The target was immunity protein 8 of a polymorphic toxin system from Burkholderiaceae.

Target sequence (residues cited without a prefix): MMKAVLKSVDTGSSVAFEAYWPEDQECFGVWLTVLIGPDDSEGGHYYQILVCTPEWIKKEYLHMGAAWGRHMLIVSSFDSDRIKSEINQYLEGCTGKDFGEIAQKVARIGAWEFEDYQS

Starting antibody Fv (heavy chain H: and light chain L:, each numbered sequentially): VH: DVQLQESGPGLVKPSQSLSLTCSVTGYSIRGGYRWNWIRQFPGNKLEWMGYITYDGNTVYNPSLKNRVSITRDTSKNQFFLKLNSVTAEDTARYYCTRGFMTLPYWGQGTLVTVSA VL: DIVMTQSQKFMSTSVGDRVSITCKASQNIGAQLAWYQQKPGQSPKLLIYSASDRITGVPDRFTGSGSGTDFTLTINNMKSEDLADYFCQQAPTRPYTFGAGTKLELK

In silico complex, binder last:
Amino acid sequence: MMKAVLKSVDTGSSVAFEAYWPEDQECFGVWLTVLIGPDDSEGGHYYQILVCTPEWIKKEYLHMGAAWGRHMLIVSSFDSDRIKSEINQYLEGCTGKDFGEIAQKVARIGAWEFEDYQS
Amino acid sequence: DVQLQESGPGLVKPSQSLSLTCSVTGYSIRGGYRWNWIRQFPGNKLEWMGYITYDGNTVYNPSLKNRVSITRDTSKNQFFLKLNSVTAEDTARYYCTRGFMTLPYWGQGTLVTVSA
Amino acid sequence: DIVMTQSQKFMSTSVGDRVSITCKASQNIGAQLAWYQQKPGQSPKLLIYSASDRITGVPDRFTGSGSGTDFTLTINNMKSEDLADYFCQQAPTRPYTFGAGTKLELK
């Protein structure tokens, strides 16, 4: 069985994820770009995961009344080690015969880079 | 459908600033992704100039040596390129694009000529 | 900066041919390479991401291969609409960098 692993986390800024801090650790929403691929190859797909707090969701995400909660990792406060740990914990259950099967499971927590692409 | 369209003056004099607008429809520039400027020189060479993120952070190509500024107006769903102190070497077709690591959405591009 | 080298600026080909375009990275980029097609008067169009994955709408006659530093875009059964410039781009490192392009021409 093939297994998914987290290969990188990118904030989109010039700051490495390990040095990244939001201004308010208890009120933030940040889309992280993650590379997730097979444990036995260099390949993979990029996904976005919205890491956010309940306070941010109320203040910034729901001010229009309602919103779909897709691709979210909801945390009480910012902790880069905890965020990676939560992603890795989900990936432990992402196994399959090929990476296509695994990618469907990963897409439940992350927005695939091309999910809205129309040719 | 997501669409990007560049606009701005096609002719700029040396030492002045080049200013371009990218108008985006079909997706909010606050909704995600990175909003890039790419230019293509005569002879086809492509150069990534930088991007502004969905939340307003900027990352620039160091080769532009602080001449570049990317800003946005989220209420109009637009982002902007400003390039200072231009020379003839800045003559190129300028594109705006959307993506993270790869660039699936491109505008049509706008030609900017820097000439006396 | 990671330098992307496409050693062939021009390639002469015929309809029906198999064509291979190469791209070399100055350092290991894993499989994180994209290929773009640009036809005259058009913007670049993404064909391949992650070295070998076709984006939706790209015909299966286009195949990408390679990892590390050496990459190839192959067009099987070349068609006249495939006459274009082709560019590679590395994704993992800012600044993002492109190869200088390879132009396919008819013999």

Every structure and effect reported here came from computational prediction, not from measurement.

The first candidate, with histidine in place of H:Arg98, was predicted to associate about as readily as the starting design, which remained the baseline. The arginine in CDR-H3 had formed a salt bridge with Asp116, whereas histidine made no steady contact. New contacts elsewhere, including a hydrogen bond from the H:Tyr33 backbone to Gln48, may have compensated.

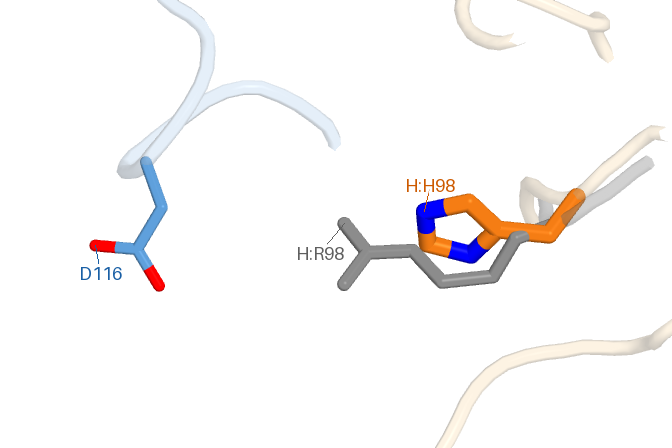
Histidine (orange) in place of H:Arg98 (gray), with target residue Asp116 (blue). Each close-up shows one of several predicted models, with close polar atoms joined by dashes; the text goes by what most predictions agree on, which may be fewer bonds.

Incorporating tyrosine in place of H:Arg34 left predicted affinity about the same, and the baseline stood. This CDR-H1 arginine had paired with Asp10 and hydrogen-bonded to Thr33. Tyrosine kept a bond to Thr33 and traded the salt bridge for packing against Gly12, apparently an even exchange.

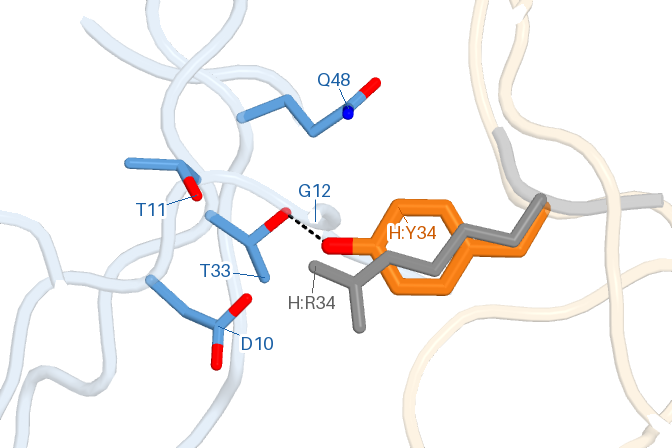
Tyrosine in place of H:Arg34, with target residues Asp10, Gly12 and Thr33.

With tryptophan in place of H:Arg34, the binder showed a predicted gain in affinity, and this candidate became the baseline. Tryptophan gave up both of arginine's polar contacts and lay against Gly12. Glycine leaves the backbone exposed to a flat ring, and the broad indole probably covered that surface better than tyrosine had.

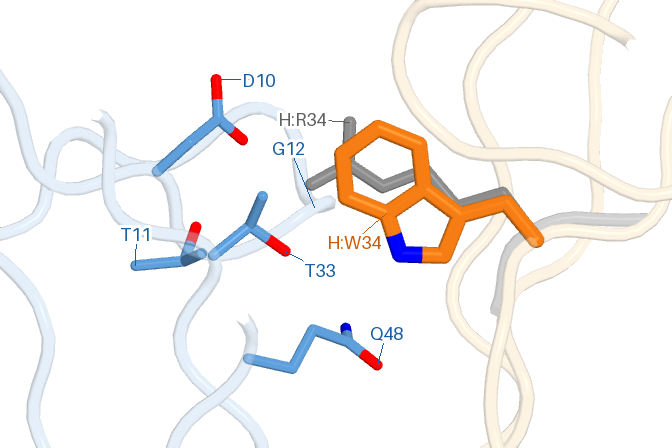
Tryptophan in place of H:Arg34, with target residues Asp10, Gly12 and Thr33.

A candidate with threonine in place of L:Asp53 was predicted to associate far less readily than the baseline and was dropped. The CDR-L2 aspartate had hydrogen-bonded to His45, which threonine only grazed. More distant contacts also went: the bond from the H:Thr102 backbone to Glu113, the bond from H:Tyr105 to the Gln118 backbone, and L:Thr56 packing on Tyr117. The aspartate may therefore have helped position the wider interface.

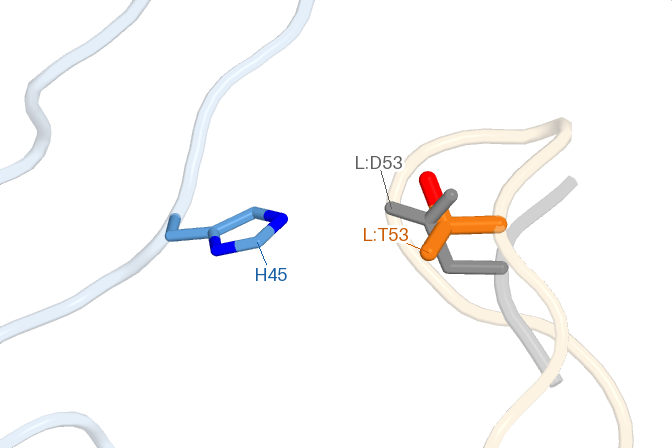
Threonine in place of L:Asp53, with target residue His45.

Introducing serine in place of H:Trp34 reduced predicted affinity, so tryptophan stayed. Serine had no lasting contact with the target, and H:Thr53 also lost its packing against Gly12. The position seemed to need a side chain large enough to reach the target, as arginine, tyrosine and tryptophan all were.

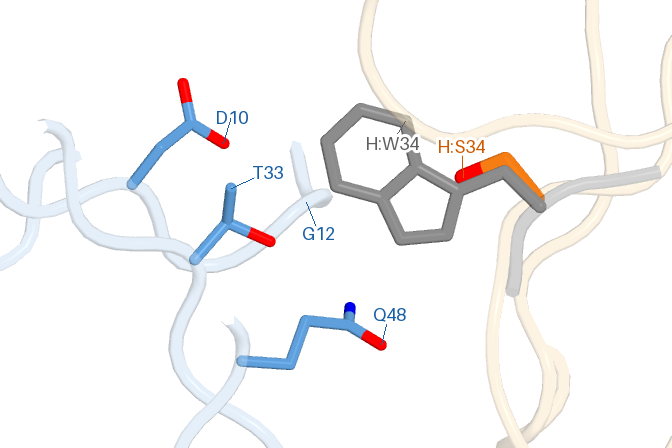
Serine in place of H:Trp34, with target residues Asp10, Gly12 and Thr33.

With leucine in place of L:Ile55, the binder roughly matched the baseline in predicted affinity, and the mutation was not kept. Both side chains packed against Phe114 and Tyr117. This aromatic pair in the target's C-terminal loop appeared indifferent to where the hydrocarbon branched.

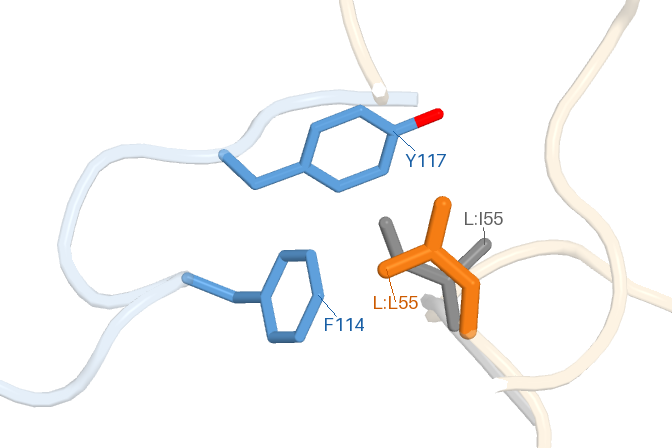
Leucine in place of L:Ile55, with target residues Phe114 and Tyr117.

The candidate carrying aspartate in place of L:Ser50 was expected to associate about as readily as the baseline, which was retained. Aspartate preserved this CDR-L2 position's hydrogen bond to the Gly44 backbone and added packing against Gly43 and Gly44. The cost of partly burying a charge may have offset the extra contact.

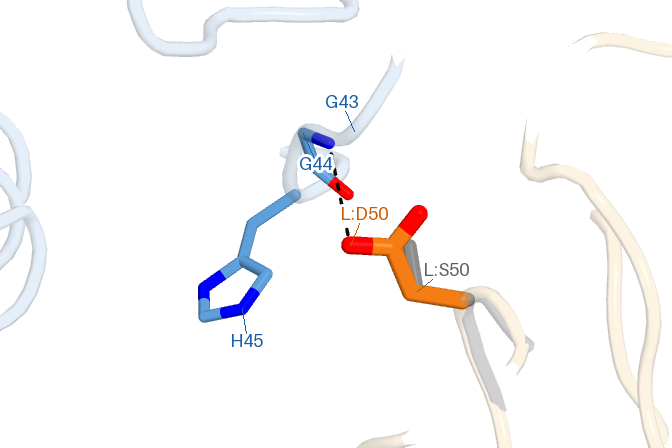
Aspartate in place of L:Ser50, with target residues Gly43, Gly44 and His45.

Incorporating asparagine in place of L:Asp53 sharply reduced predicted affinity, and the candidate was discarded. Asparagine lost the His45 hydrogen bond and rested against Phe99 instead. H:Tyr33 and H:Tyr54 picked up contacts, but the same bonds to Glu113 and Gln118 disappeared as with threonine. Because asparagine is nearly aspartate's size and shape, the two results suggested that the charged carboxylate itself mattered.

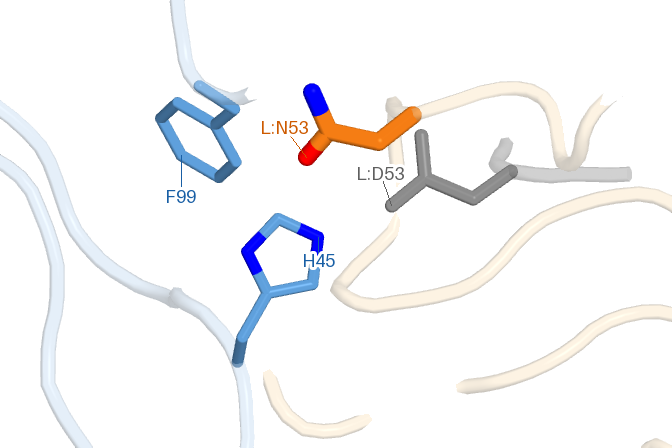
Asparagine in place of L:Asp53, with target residues His45 and Phe99.

With glycine in place of L:Ile55, the binder showed a loss in predicted affinity, and isoleucine stayed. Removing the side chain ended the packing against Phe114 and Tyr117. Neighboring L:Thr56 gained contacts with Ser119, but these apparently could not replace the hydrophobic cover that isoleucine or leucine provided.

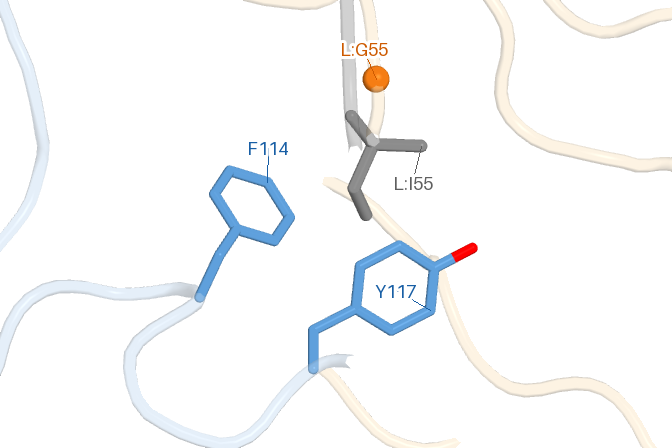
Glycine in place of L:Ile55, with target residues Phe114 and Tyr117.

A candidate with arginine in place of H:Met101 was predicted to associate less readily than the baseline and was set aside. The CDR-H3 methionine had packed against Asp10 and Tyr46. Arginine kept the Tyr46 packing, hydrogen-bonded to that residue and formed a salt bridge with Asp10, while the adjacent H:Thr102 backbone lost its bond to Glu113. The new polar contacts may not have repaid that loss and the cost of stripping water from a charged group.

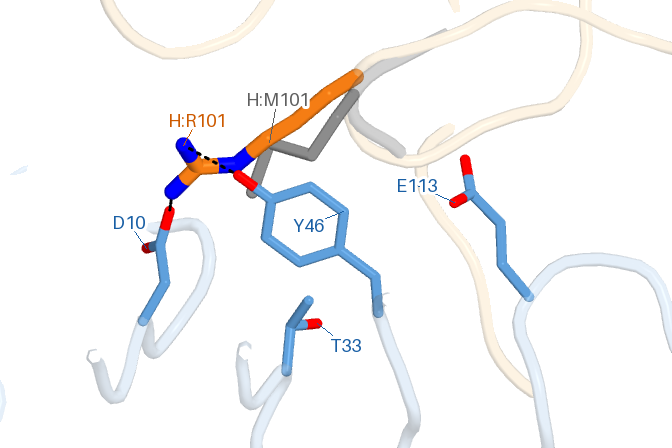
Arginine in place of H:Met101, with target residues Asp10, Tyr46 and Glu113.

Introducing leucine in place of H:Phe100 boosted predicted affinity, and the mutation joined H:Trp34 in the baseline. Like phenylalanine, leucine packed against Gln48 and Glu113. The neighboring H:Met101 backbone gained a hydrogen bond to Glu113, although H:Tyr105 lost its bond to the Gln118 backbone. The smaller side chain may have let CDR-H3 settle more snugly against Glu113.

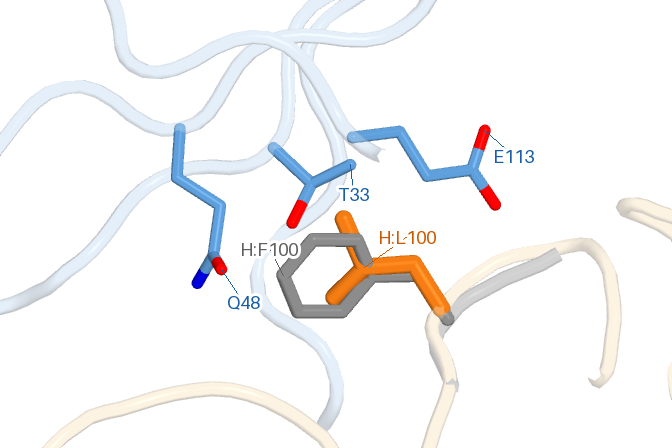
Leucine in place of H:Phe100, with target residues Thr33, Gln48 and Glu113.

With arginine in place of H:Gly32, the binder gained predicted affinity over the baseline, and the mutation was carried forward. Glycine in CDR-H1 had only brushed Trp31 and Gln48. Arginine packed against both and against Ala111, hydrogen-bonded to Gln48 through its backbone and side chain, and bonded to the Trp112 backbone. H:Tyr33 also engaged Asp116, while H:Tyr105 switched from the Asp116 backbone to that of Gln118. The long side chain probably helped by filling underused space and finding polar partners there.

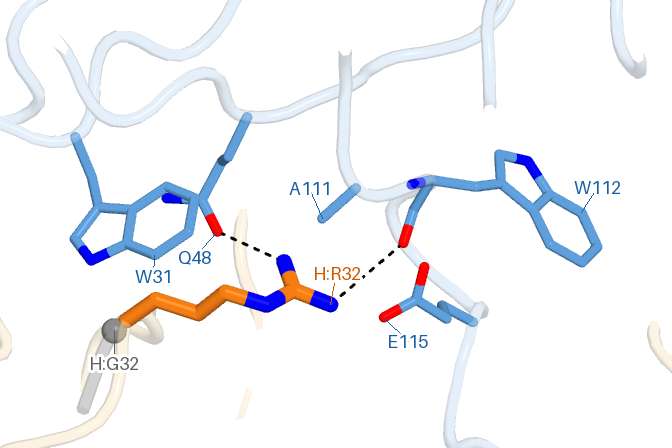
Arginine in place of H:Gly32, with target residues Trp31, Gln48, Ala111 and Trp112.

The candidate with phenylalanine in place of H:Met101 was expected to associate about as readily as the baseline, so methionine stayed. The ring kept the packing against Asp10 and Tyr46 and also reached Thr33. However, the position's backbone bond to Glu113 went, as did H:Trp34 packing on Thr33 and L:Tyr49 packing on His45. Together with the arginine result, this suggested a preference for a nonpolar side chain.

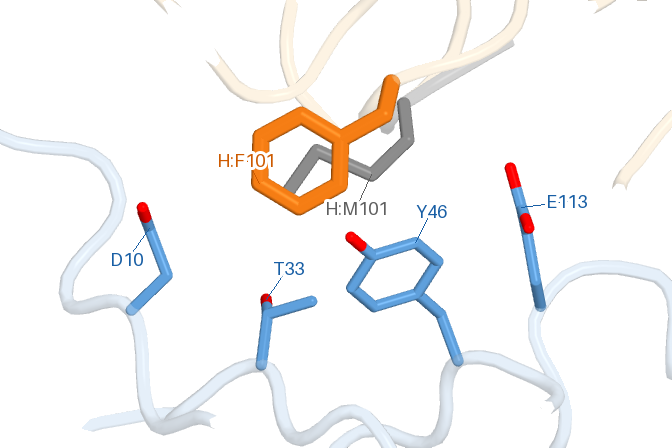
Phenylalanine in place of H:Met101, with target residues Asp10, Thr33, Tyr46 and Glu113.

Incorporating leucine in place of L:Ile55, now on the updated baseline, made little difference to predicted affinity and was not adopted. Packing against Phe114 and Tyr117 was again preserved, so the intervening heavy-chain mutations had apparently not altered this site's tolerance.

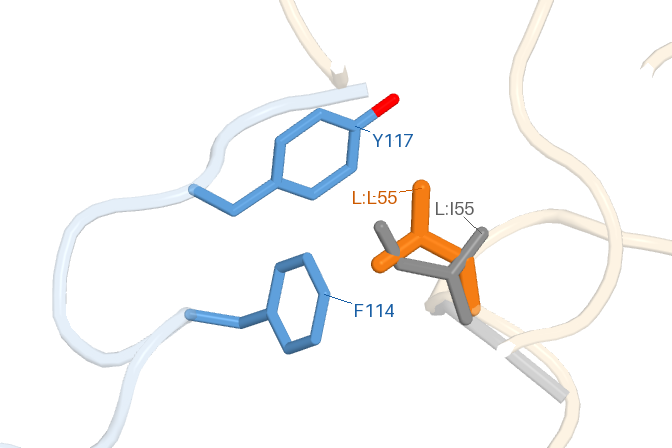
Leucine in place of L:Ile55, with target residues Phe114 and Tyr117.

The best design combined arginine in place of H:Gly32, tryptophan in place of H:Arg34 and leucine in place of H:Phe100. It was predicted to bind far better than the starting design, and its interface was modeled with confidence.

Final sequence: VH: DVQLQESGPGLVKPSQSLSLTCSVTGYSIRGRYWWNWIRQFPGNKLEWMGYITYDGNTVYNPSLKNRVSITRDTSKNQFFLKLNSVTAEDTARYYCTRGLMTLPYWGQGTLVTVSA VL: DIVMTQSQKFMSTSVGDRVSITCKASQNIGAQLAWYQQKPGQSPKLLIYSASDRITGVPDRFTGSGSGTDFTLTINNMKSEDLADYFCQQAPTRPYTFGAGTKLELK

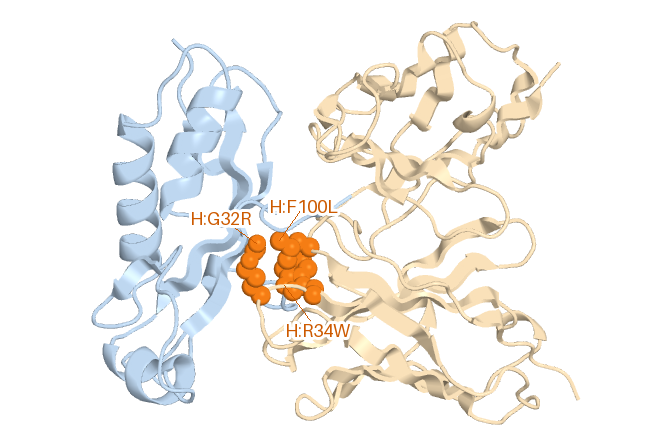
The final complex, with the target in pale blue, the binder in pale orange and the side chains that differed from the start as orange spheres.

On the heavy chain, the predictions favored arginine at H:32 to engage Trp31, Gln48 and the Trp112 backbone, and a broad aromatic ring at H:34 over Gly12. In CDR-H3 they favored leucine over phenylalanine at H:100 and a sizable nonpolar residue at H:101 against Tyr46. The bond from the H:Thr102 backbone to Glu113 looked worth protecting, since several candidates with lower predicted affinity lost it, though it was never tested alone.

On the light chain, the predictions favored aspartate at L:53 facing His45, the most sensitive position tried, and isoleucine or leucine at L:55 against Phe114 and Tyr117. L:50 accepted serine or aspartate.

The mutations to avoid were neutral replacements for L:Asp53, very small residues at H:34 or L:55, and arginine at H:101. Salt bridges were a poor guide on this acidic target: those from H:Arg98 and H:Arg34 could be given up without predicted loss, and the one made by arginine at H:101 came with lower predicted affinity.